The target was an NTPase from Oscillibacter.

Target sequence: MHTLVIGSNETNRAGFIDRLLTGCGPRLRLYGYRSVKETADETGNAPIYLYPASGGHRQTQDNLLGWCKNQHSTANLEAFDRNAFLIELARPDGLLVMDEIGPMESRAPRFRAAVLAAMERTTPILASVRDIEISFLETVRTHPNARCFYLTCKNGEELFPQVLAHLRAQLDGVG

Starting minibinder sequence: MIILTDKELQELIEAMKPYDAELEKIHDHLQGLLEKGTNSEEFFKEYAKYSKQYAKVAKPHDAIKRIYNEAVANRQ

Here is the predicted structure of the unmutated complex.
Amino acid sequence: MHTLVIGSNETNRAGFIDRLLTGCGPRLRLYGYRSVKETADETGNAPIYLYPASGGHRQTQDNLLGWCKNQHSTANLEAFDRNAFLIELARPDGLLVMDEIGPMESRAPRFRAAVLAAMERTTPILASVRDIEISFLETVRTHPNARCFYLTCKNGEELFPQVLAHLRAQLDGVG
Amino acid sequence: MIILTDKELQELIEAMKPYDAELEKIHDHLQGLLEKGTNSEEFFKEYAKYSKQYAKVAKPHDAIKRIYNEAVANRQ
Repeated sequence: MHTLVIGSNETNRAGFIDRLLTGCGPRLRLYGYRSVKETADETGNAPIYLYPASGGHRQTQDNLLGWCKNQHSTANLEAFDRNAFLIELARPDGLLVMDEIGPMESRAPRFRAAVLAAMERTTPILASVRDIEISFLETVRTHPNARCFYLTCKNGEELFPQVLAHLRAQLDGVG
Repeated sequence: MIILTDKELQELIEAMKPYDAELEKIHDHLQGLLEKGTNSEEFFKEYAKYSKQYAKVAKPHDAIKRIYNEAVANRQ
């Protein structure tokens, strides 16, 4: 069963994912992506970049997903779709990381299709999913192959050992 | 309920190996193109060609892996 960490934008799901990946060890092969809102520029615009989960932090026009200013985000949906291959080419010898699956991702048609197709495969998934009532996100959270863990601002320490144990069990025999 | 011996589990691993090798070839080919030149027309042409083949090879791999996973779970 794929491992889904569900929460709002007020929860530190990215930090929770970091801790889980550390707990899985340094030799685990990683596929997929992590989206990061970087430090705002002098005009208050914070760029959002998509990085391969395997590593690398290059900032180019190819991985610039959009901008956030005053809690308002704009998205380049084509940039999401151009990076859908990071999901589509995930091999079964590792872990597919998807941080995050949220409102912007729900609007990118190729990206959405890649997420759903990956959930049908046996390659283990570790995903951060927003808790918003959007049809695509509800489809992801209710997928037959998904095990959902609900992160709050208060339960991270209690939840972490449960999610790590589940995730490590899914990785048995991988790599 | 699927219950397999250690030998039968190993046979499933061996059966997956040809599919794993093909998935690796396709992945490494496309990754190499991407590393040479992101957004090149060459990459997207090759990606369109191989993405369906990748999914087609992944399907039989996943069928075997589901049996393997169920059998491992039943040995608790």

All structures and outcomes here were computed: a prediction, not an assay, settled each comparison.

## Variant 1: N39→K and Y47→K

In the starting binder, loop residue N39 rested against the target's D62 and R82. Y47, on helix 2, lay against target F85, L89 and R110 and formed hydrogen bonds with E88 and R110.

According to the prediction, the variant with lysine at both positions bound far worse than the start. It could not be placed reliably on the target, so there were no new contacts to inspect. Losing the aromatic ring and bringing positive charges near target R82 and R110 could both have hurt, but the two substitutions were not separated. The starting design remained the template, meaning the best design so far and the basis for the next variant.

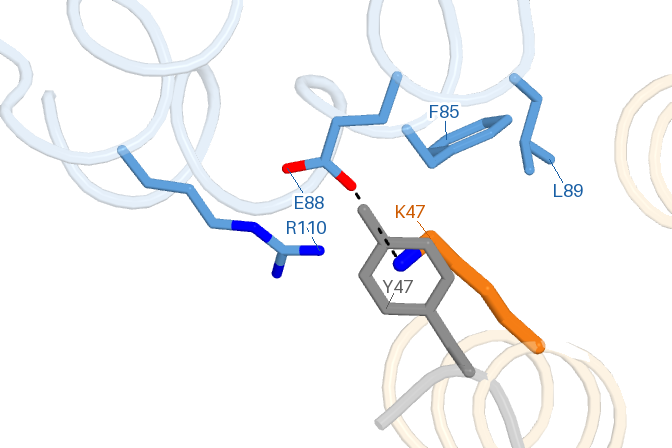
Y47→K beside target F85, E88, L89 and R110, with the old side chain in gray, the new one in orange and target residues in blue. Only one of the repeated predictions is pictured each time, with dashes for its possible hydrogen bonds; the description keeps to bonds found in a majority of the models.

## Variant 2: Y54→F

Binder Y54, on helix 2, touched target L89 and hydrogen-bonded to the backbone of L89 and A90. Phenylalanine keeps the ring and drops the hydroxyl.

With Y54→F, the predicted affinity for the target rose. The hydrogen bonds were gone, and F54 sat against target R91 as well as L89. A hydroxyl needs a particular geometry to bond well, so removing it may have freed the ring to settle against the leucine and the hydrocarbon stem of the arginine. This variant became the template.

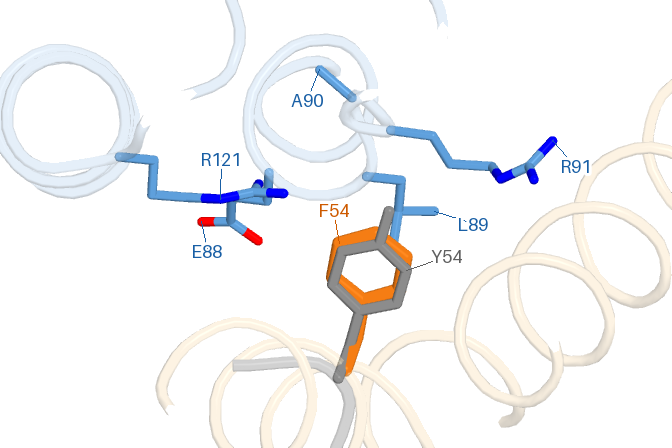
Y54→F with target E88, L89, A90, R91 and R121.

## Variant 3: R66→G

Binder R66, farther along helix 2, made a hydrogen bond to the backbone of target E120 and leaned on T122.

Once R66→G was made, modelled recognition of the target deteriorated sharply, and no dependable binding arrangement emerged. Glycine has no side chain to reach the target backbone, and its flexibility tends to destabilize helices. Either effect could explain the loss. The template kept R66.

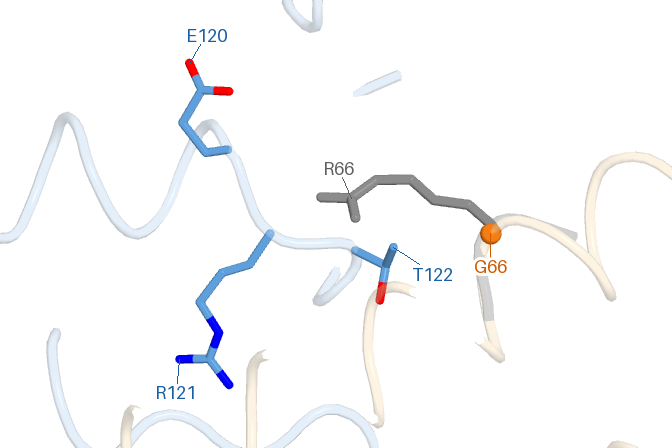
R66→G next to target E120, R121 and T122.

## Variant 4: L23→M and L34→Y

Both leucines belonged to the binder's helix 1, where L23 contacted target P92 and L34 contacted target F85.

When the binder underwent both substitutions, its complex was predicted to form more readily. M23 still met P92, while Y34 kept F85, reached target P52 and hydrogen-bonded to target N83. Elsewhere, binder Y47 lost contact with target L89. The longer reach and polar tip of tyrosine offer a plausible explanation, although the flexible methionine may also have fitted the proline better. Neither was tested alone, and both went into the template.

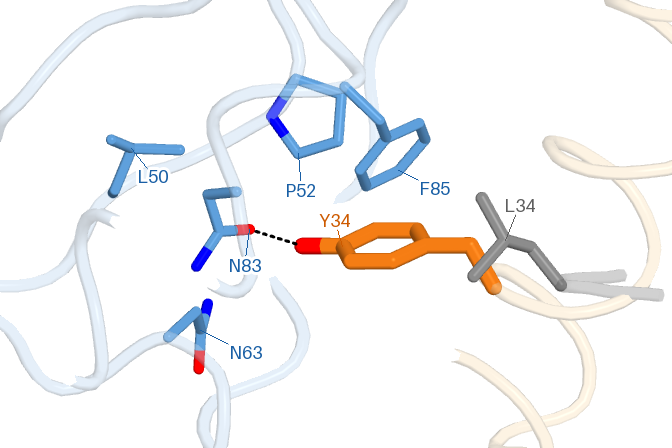
L34→Y among target L50, P52, N63, N83 and F85.

## Variant 5: H27→Q and F54→Y

Binder H27, on helix 1, nestled against target Y31, L89 and R91. Binder F54, here returned to tyrosine, shared L89 and R91 with it.

Modelled in complex with the target, this variant appeared to be a much weaker binder. Q27 held on to Y31 and R91 but lost L89. Y54 touched L89 and regained a hydrogen bond to its backbone, but gave up R91. The reversion probably cost something, given variant 2, and glutamine may have been a poor substitute for the flat histidine ring. The template was unchanged.

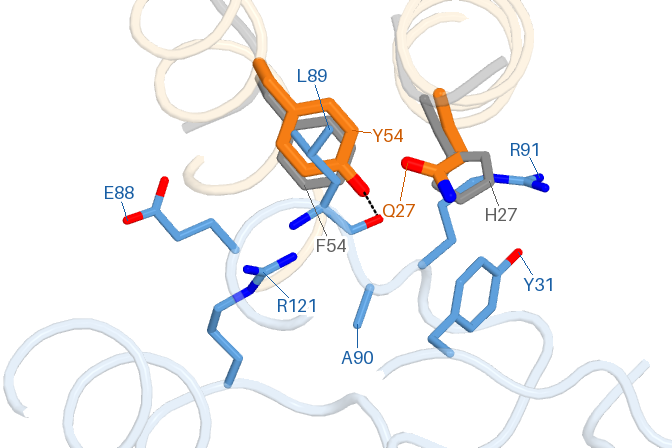
H27→Q and F54→Y with target Y31, E88, L89, A90, R91 and R121.

## Variant 6: N39→L

Although binder N39 had touched the target in the starting design, it made no consistent contact in the current template.

After N39→L, the computed interaction was essentially undisturbed. L39 lay against target D62 and R82, and its backbone hydrogen-bonded to that aspartate. The contacts did not explain why these additions brought no clear benefit, and the template retained N39.

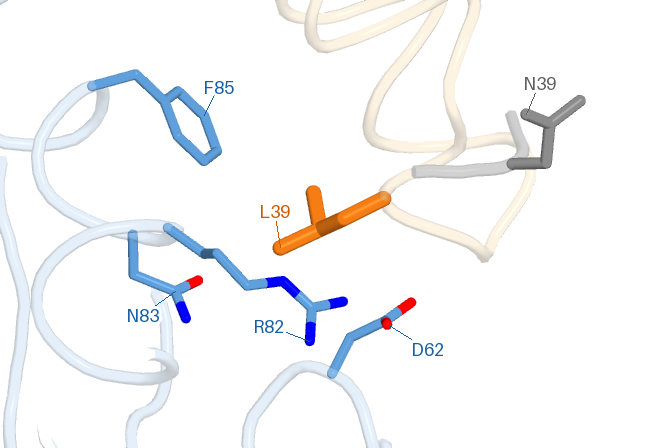
N39→L near target D62, R82, N83 and F85, with the old binder laid onto the new pose.

## Variant 7: H27→L

This substitution changed only binder H27, replacing the ring that met target Y31, L89 and R91 with a branched aliphatic group.

According to the prediction, the H27→L variant bound far worse than the template. L27 kept Y31 and R91 but missed L89. A salt bridge from binder E24 to target R91 and a hydrogen bond from binder Q31 to target S54 appeared, without making up the difference. Polar glutamine and nonpolar leucine had now both lost L89, which suggested that the shape of histidine mattered more than hydrophobicity. H27 stayed.

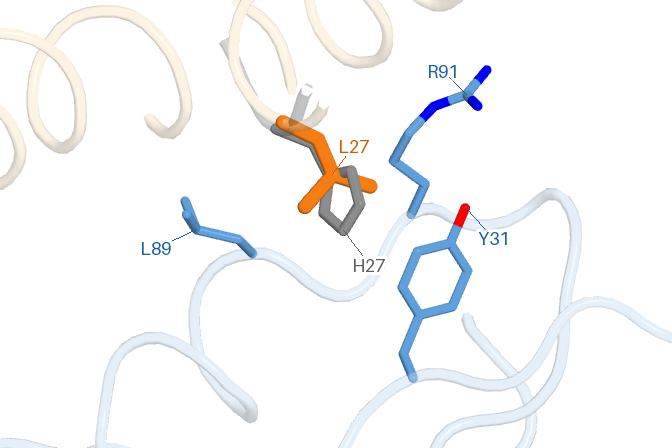
H27→L beside target Y31, L89 and R91.

## Variant 8: Y47→R and D62→E

Binder Y47 contacted target F85, E88 and R110, with hydrogen bonds to E88 and the F85 backbone. The binder's own D62, also on helix 2, sat against target R121 and T122, forming a salt bridge with the former and a hydrogen bond with the latter.

With Y47→R and D62→E, the expected affinity fell steeply. R47 touched target R82 and F85 and bonded to the R82 backbone, but it lost E88 and came close to the positive charge of R110. E62 still touched R121 and bonded to T122, now including its backbone, but the salt bridge was gone. Charge repulsion at position 47 and an overlong acid at position 62 were both plausible causes. Neither substitution was kept.

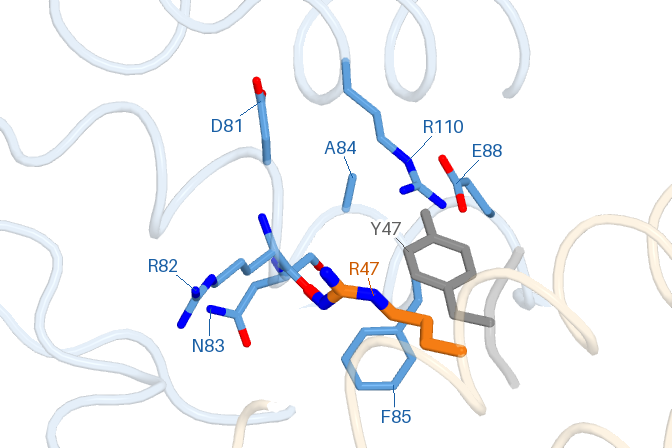
Y47→R with nearby target residues, including R82, F85, E88 and R110.

## Variant 9: D62→Q and K65→S

Binder D62 paired with target R121 and bonded to T122. One helical turn later, binder K65 also rested on T122.

Once both substitutions were made, predicted recognition of the target deteriorated severely, leaving no trustworthy model of the complex. Glutamine lacks the charge for a salt bridge, and serine is much shorter than lysine, so together they probably loosened this end of helix 2 from the target. Their separate effects were unknown, and the template kept D62 and K65.

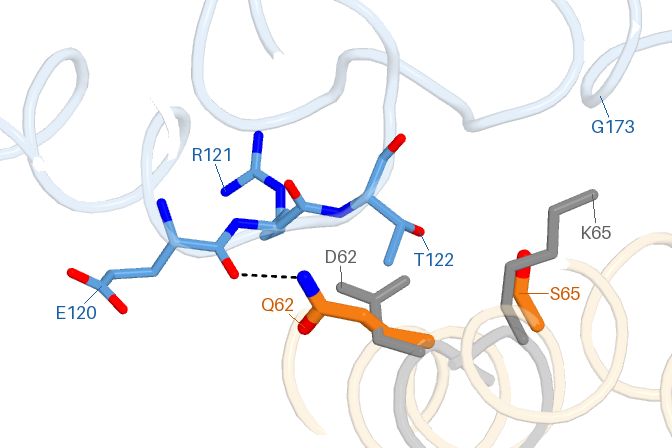
D62→Q and K65→S with target E120, R121, T122 and G173.

## Variant 10: Y34→N and F54→L

Binder Y34 lay against target P52 and F85 and hydrogen-bonded to N83, while binder F54 covered target L89 and R91.

When the binder underwent this pair of substitutions, the complex was predicted to form far less readily. Its geometry was too uncertain to assign contacts. Replacing an aromatic ring on each helix with something smaller probably left the target surface around F85 and L89 poorly covered, though either change might have dominated. Both rings stayed in the template.

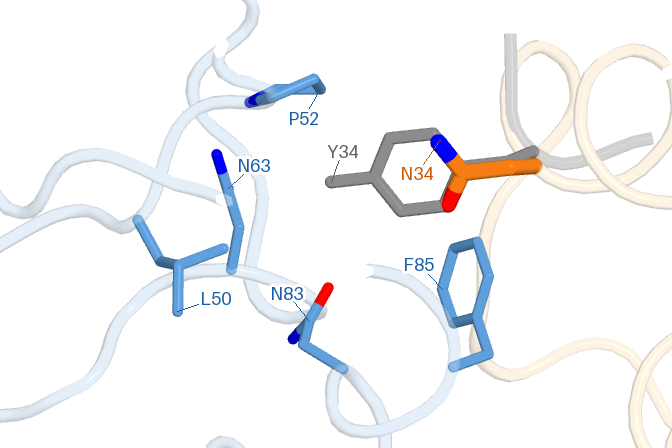
Y34→N among target L50, P52, N63, N83 and F85.

## Variant 11: F44→E and S51→R

On the binder's helix 2, F44 leaned against target R82, and S51 only grazed target E88.

Modelled with the target, the variant carrying both charged residues seemed about as good a binder as the template. E44 formed a salt bridge with target R110, and R51 formed one with E88. Charged groups give up favorable interactions with water when they pair, so the bridges may have gained little, or merely offset the lost phenylalanine contact. The pair was not carried forward.

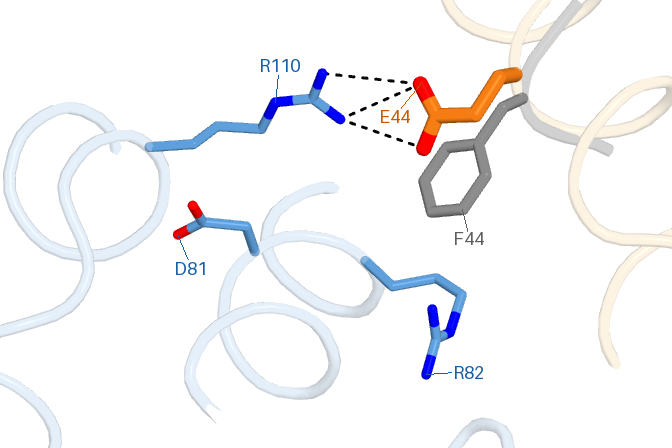
F44→E near target D81, R82 and R110.

## Variant 12: T38→G

Binder T38 sat in the loop between the helices and had no persistent contact with the target in this template.

T38→G left the computed interaction about as strong as before. G38 likewise found no stable partner. Binder N39 gained a contact with target D62, while binder S40 lost its hydrogen bond to the same residue, so the loop may simply have traded one interaction for another. The template kept T38.

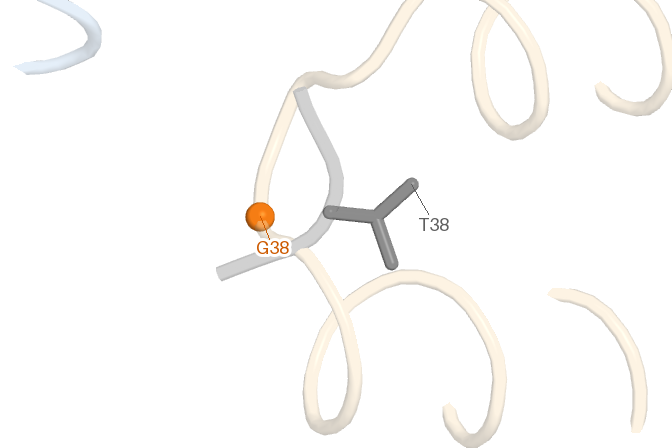
T38→G in the binder loop, with no target residue close enough to be drawn.

## Variant 13: N39→L and H61→Y

Binder N39 still lacked a regular partner on the target, and binder H61, on helix 2, touched target P92.

According to the prediction, the variant with N39→L and H61→Y bound better than the template. L39 contacted target D62, R82 and F85, with a hydrogen bond from its backbone to D62, and Y61 lay on P92. Binder D20 gained a salt bridge with target R91, and binder D62 gained a hydrogen bond to the backbone of target T122. Binder S40 lost its bond to target D62.

Because N39→L alone had made little difference on the same template, the gain pointed to H61→Y, either by itself or together with the leucine. Aromatic rings stack well on proline, and the larger tyrosine may have covered it better. Both substitutions entered the template.

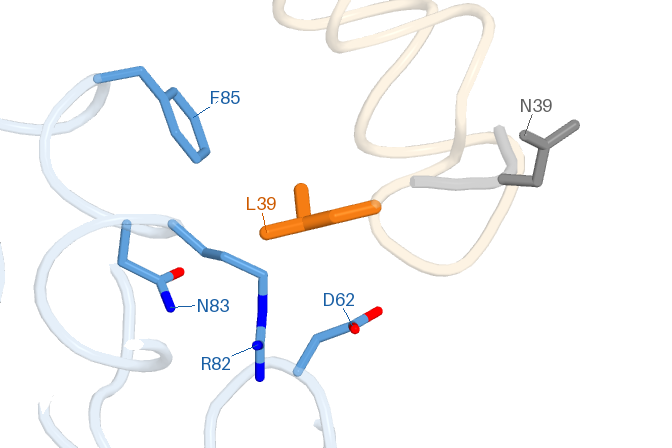
N39→L with target D62, R82, N83 and F85, the old binder being superimposed on the new pose.

## Variant 14: T38→G

In the template containing L39 and Y61, binder T38 now pressed against target T60 and D62.

With T38→G in this setting, the predicted affinity rose. G38 only brushed target D62, and binder Y34 lost its contact with target P52, so the contacts did not account for the gain. Glycine may have relieved crowding or allowed a loop conformation that suited the neighboring L39. That would fit its lack of effect in variant 12, whose template had no firm contact at position 38. G38 was carried forward.

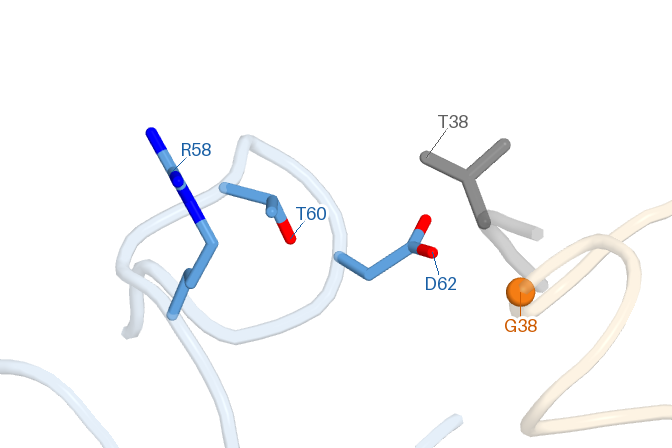
T38→G beside target R58, T60 and D62.

## Variant 15: L39→D

Binder L39 rested on target D62, R82 and F85 and bonded to that aspartate through its own backbone.

Once L39→D was made, modelled recognition of the target deteriorated. D39 kept no lasting contact with the target. Although target R82 might have offered a salt bridge, the new carboxylate was probably repelled by target D62 and poorly suited to the F85 ring. The template retained L39.

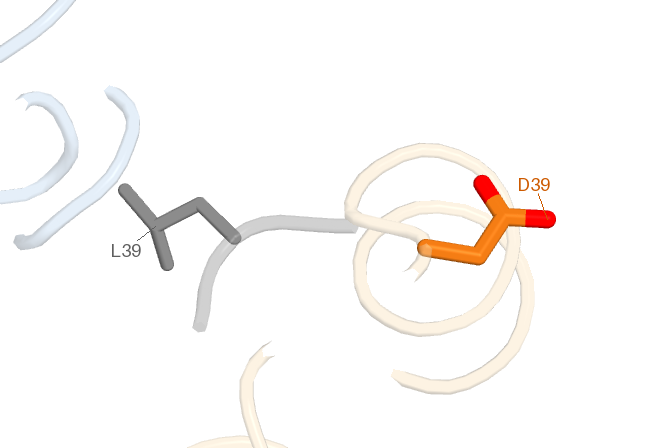
L39→D with the old binder laid onto the new pose and no target residue near enough to be drawn.

## What the predictions favored

The best design was variant 14, which carried L23→M, L34→Y, T38→G, N39→L, Y54→F and H61→Y. It was predicted to bind far better than the start, and its interface was modelled with confidence.

Final sequence: MIILTDKELQELIEAMKPYDAEMEKIHDHLQGLYEKGGLSEEFFKEYAKYSKQFAKVAKPYDAIKRIYNEAVANRQ

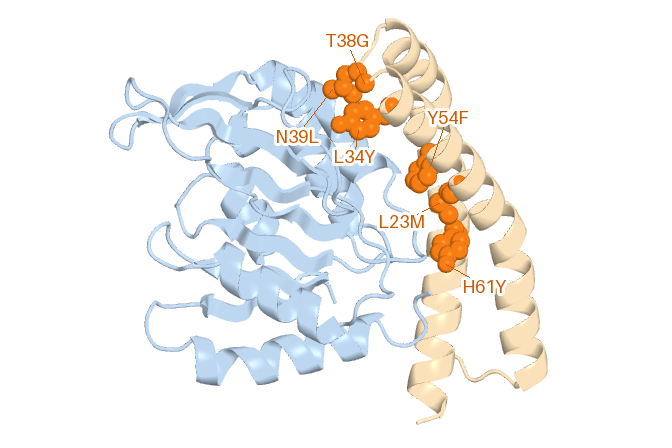
The whole final complex, with the target in pale blue, the binder in pale orange and the side chains that differ from the start as orange spheres.

The predictions favored a binder that covered the target's F85 to P92 stretch with rings and nonpolar side chains. Binder Y34, L39, F43 and Y47 gathered around target F85, with Y47 also hydrogen-bonding to E88. Binder H27, L30 and F54 met target L89, where histidine was preferred to leucine at position 27 and phenylalanine to tyrosine at position 54. Binder M23 and Y61 covered target P92, and binder D20 paired with the adjacent R91.

At target E120 to T122, the favored chemistry was polar: a short acid at binder position 62 for R121 and T122, lysine at 65 against T122, and arginine at 66 to reach the E120 backbone. In the binder loop, glycine at 38 helped only once L39 and Y61 were present.

Single substitutions argued against leucine at binder position 27, aspartate at 39 and glycine at 66. Paired substitutions, where the cause was less certain, argued against a positive charge at 47, smaller nonaromatic residues at 34 and 54, and giving up the salt bridge at 62. Extra salt bridges from positions 44 and 51 brought no predicted advantage, so the priority for this target was well-fitted rings and nonpolar groups, with the polar contacts of helix 2 left intact.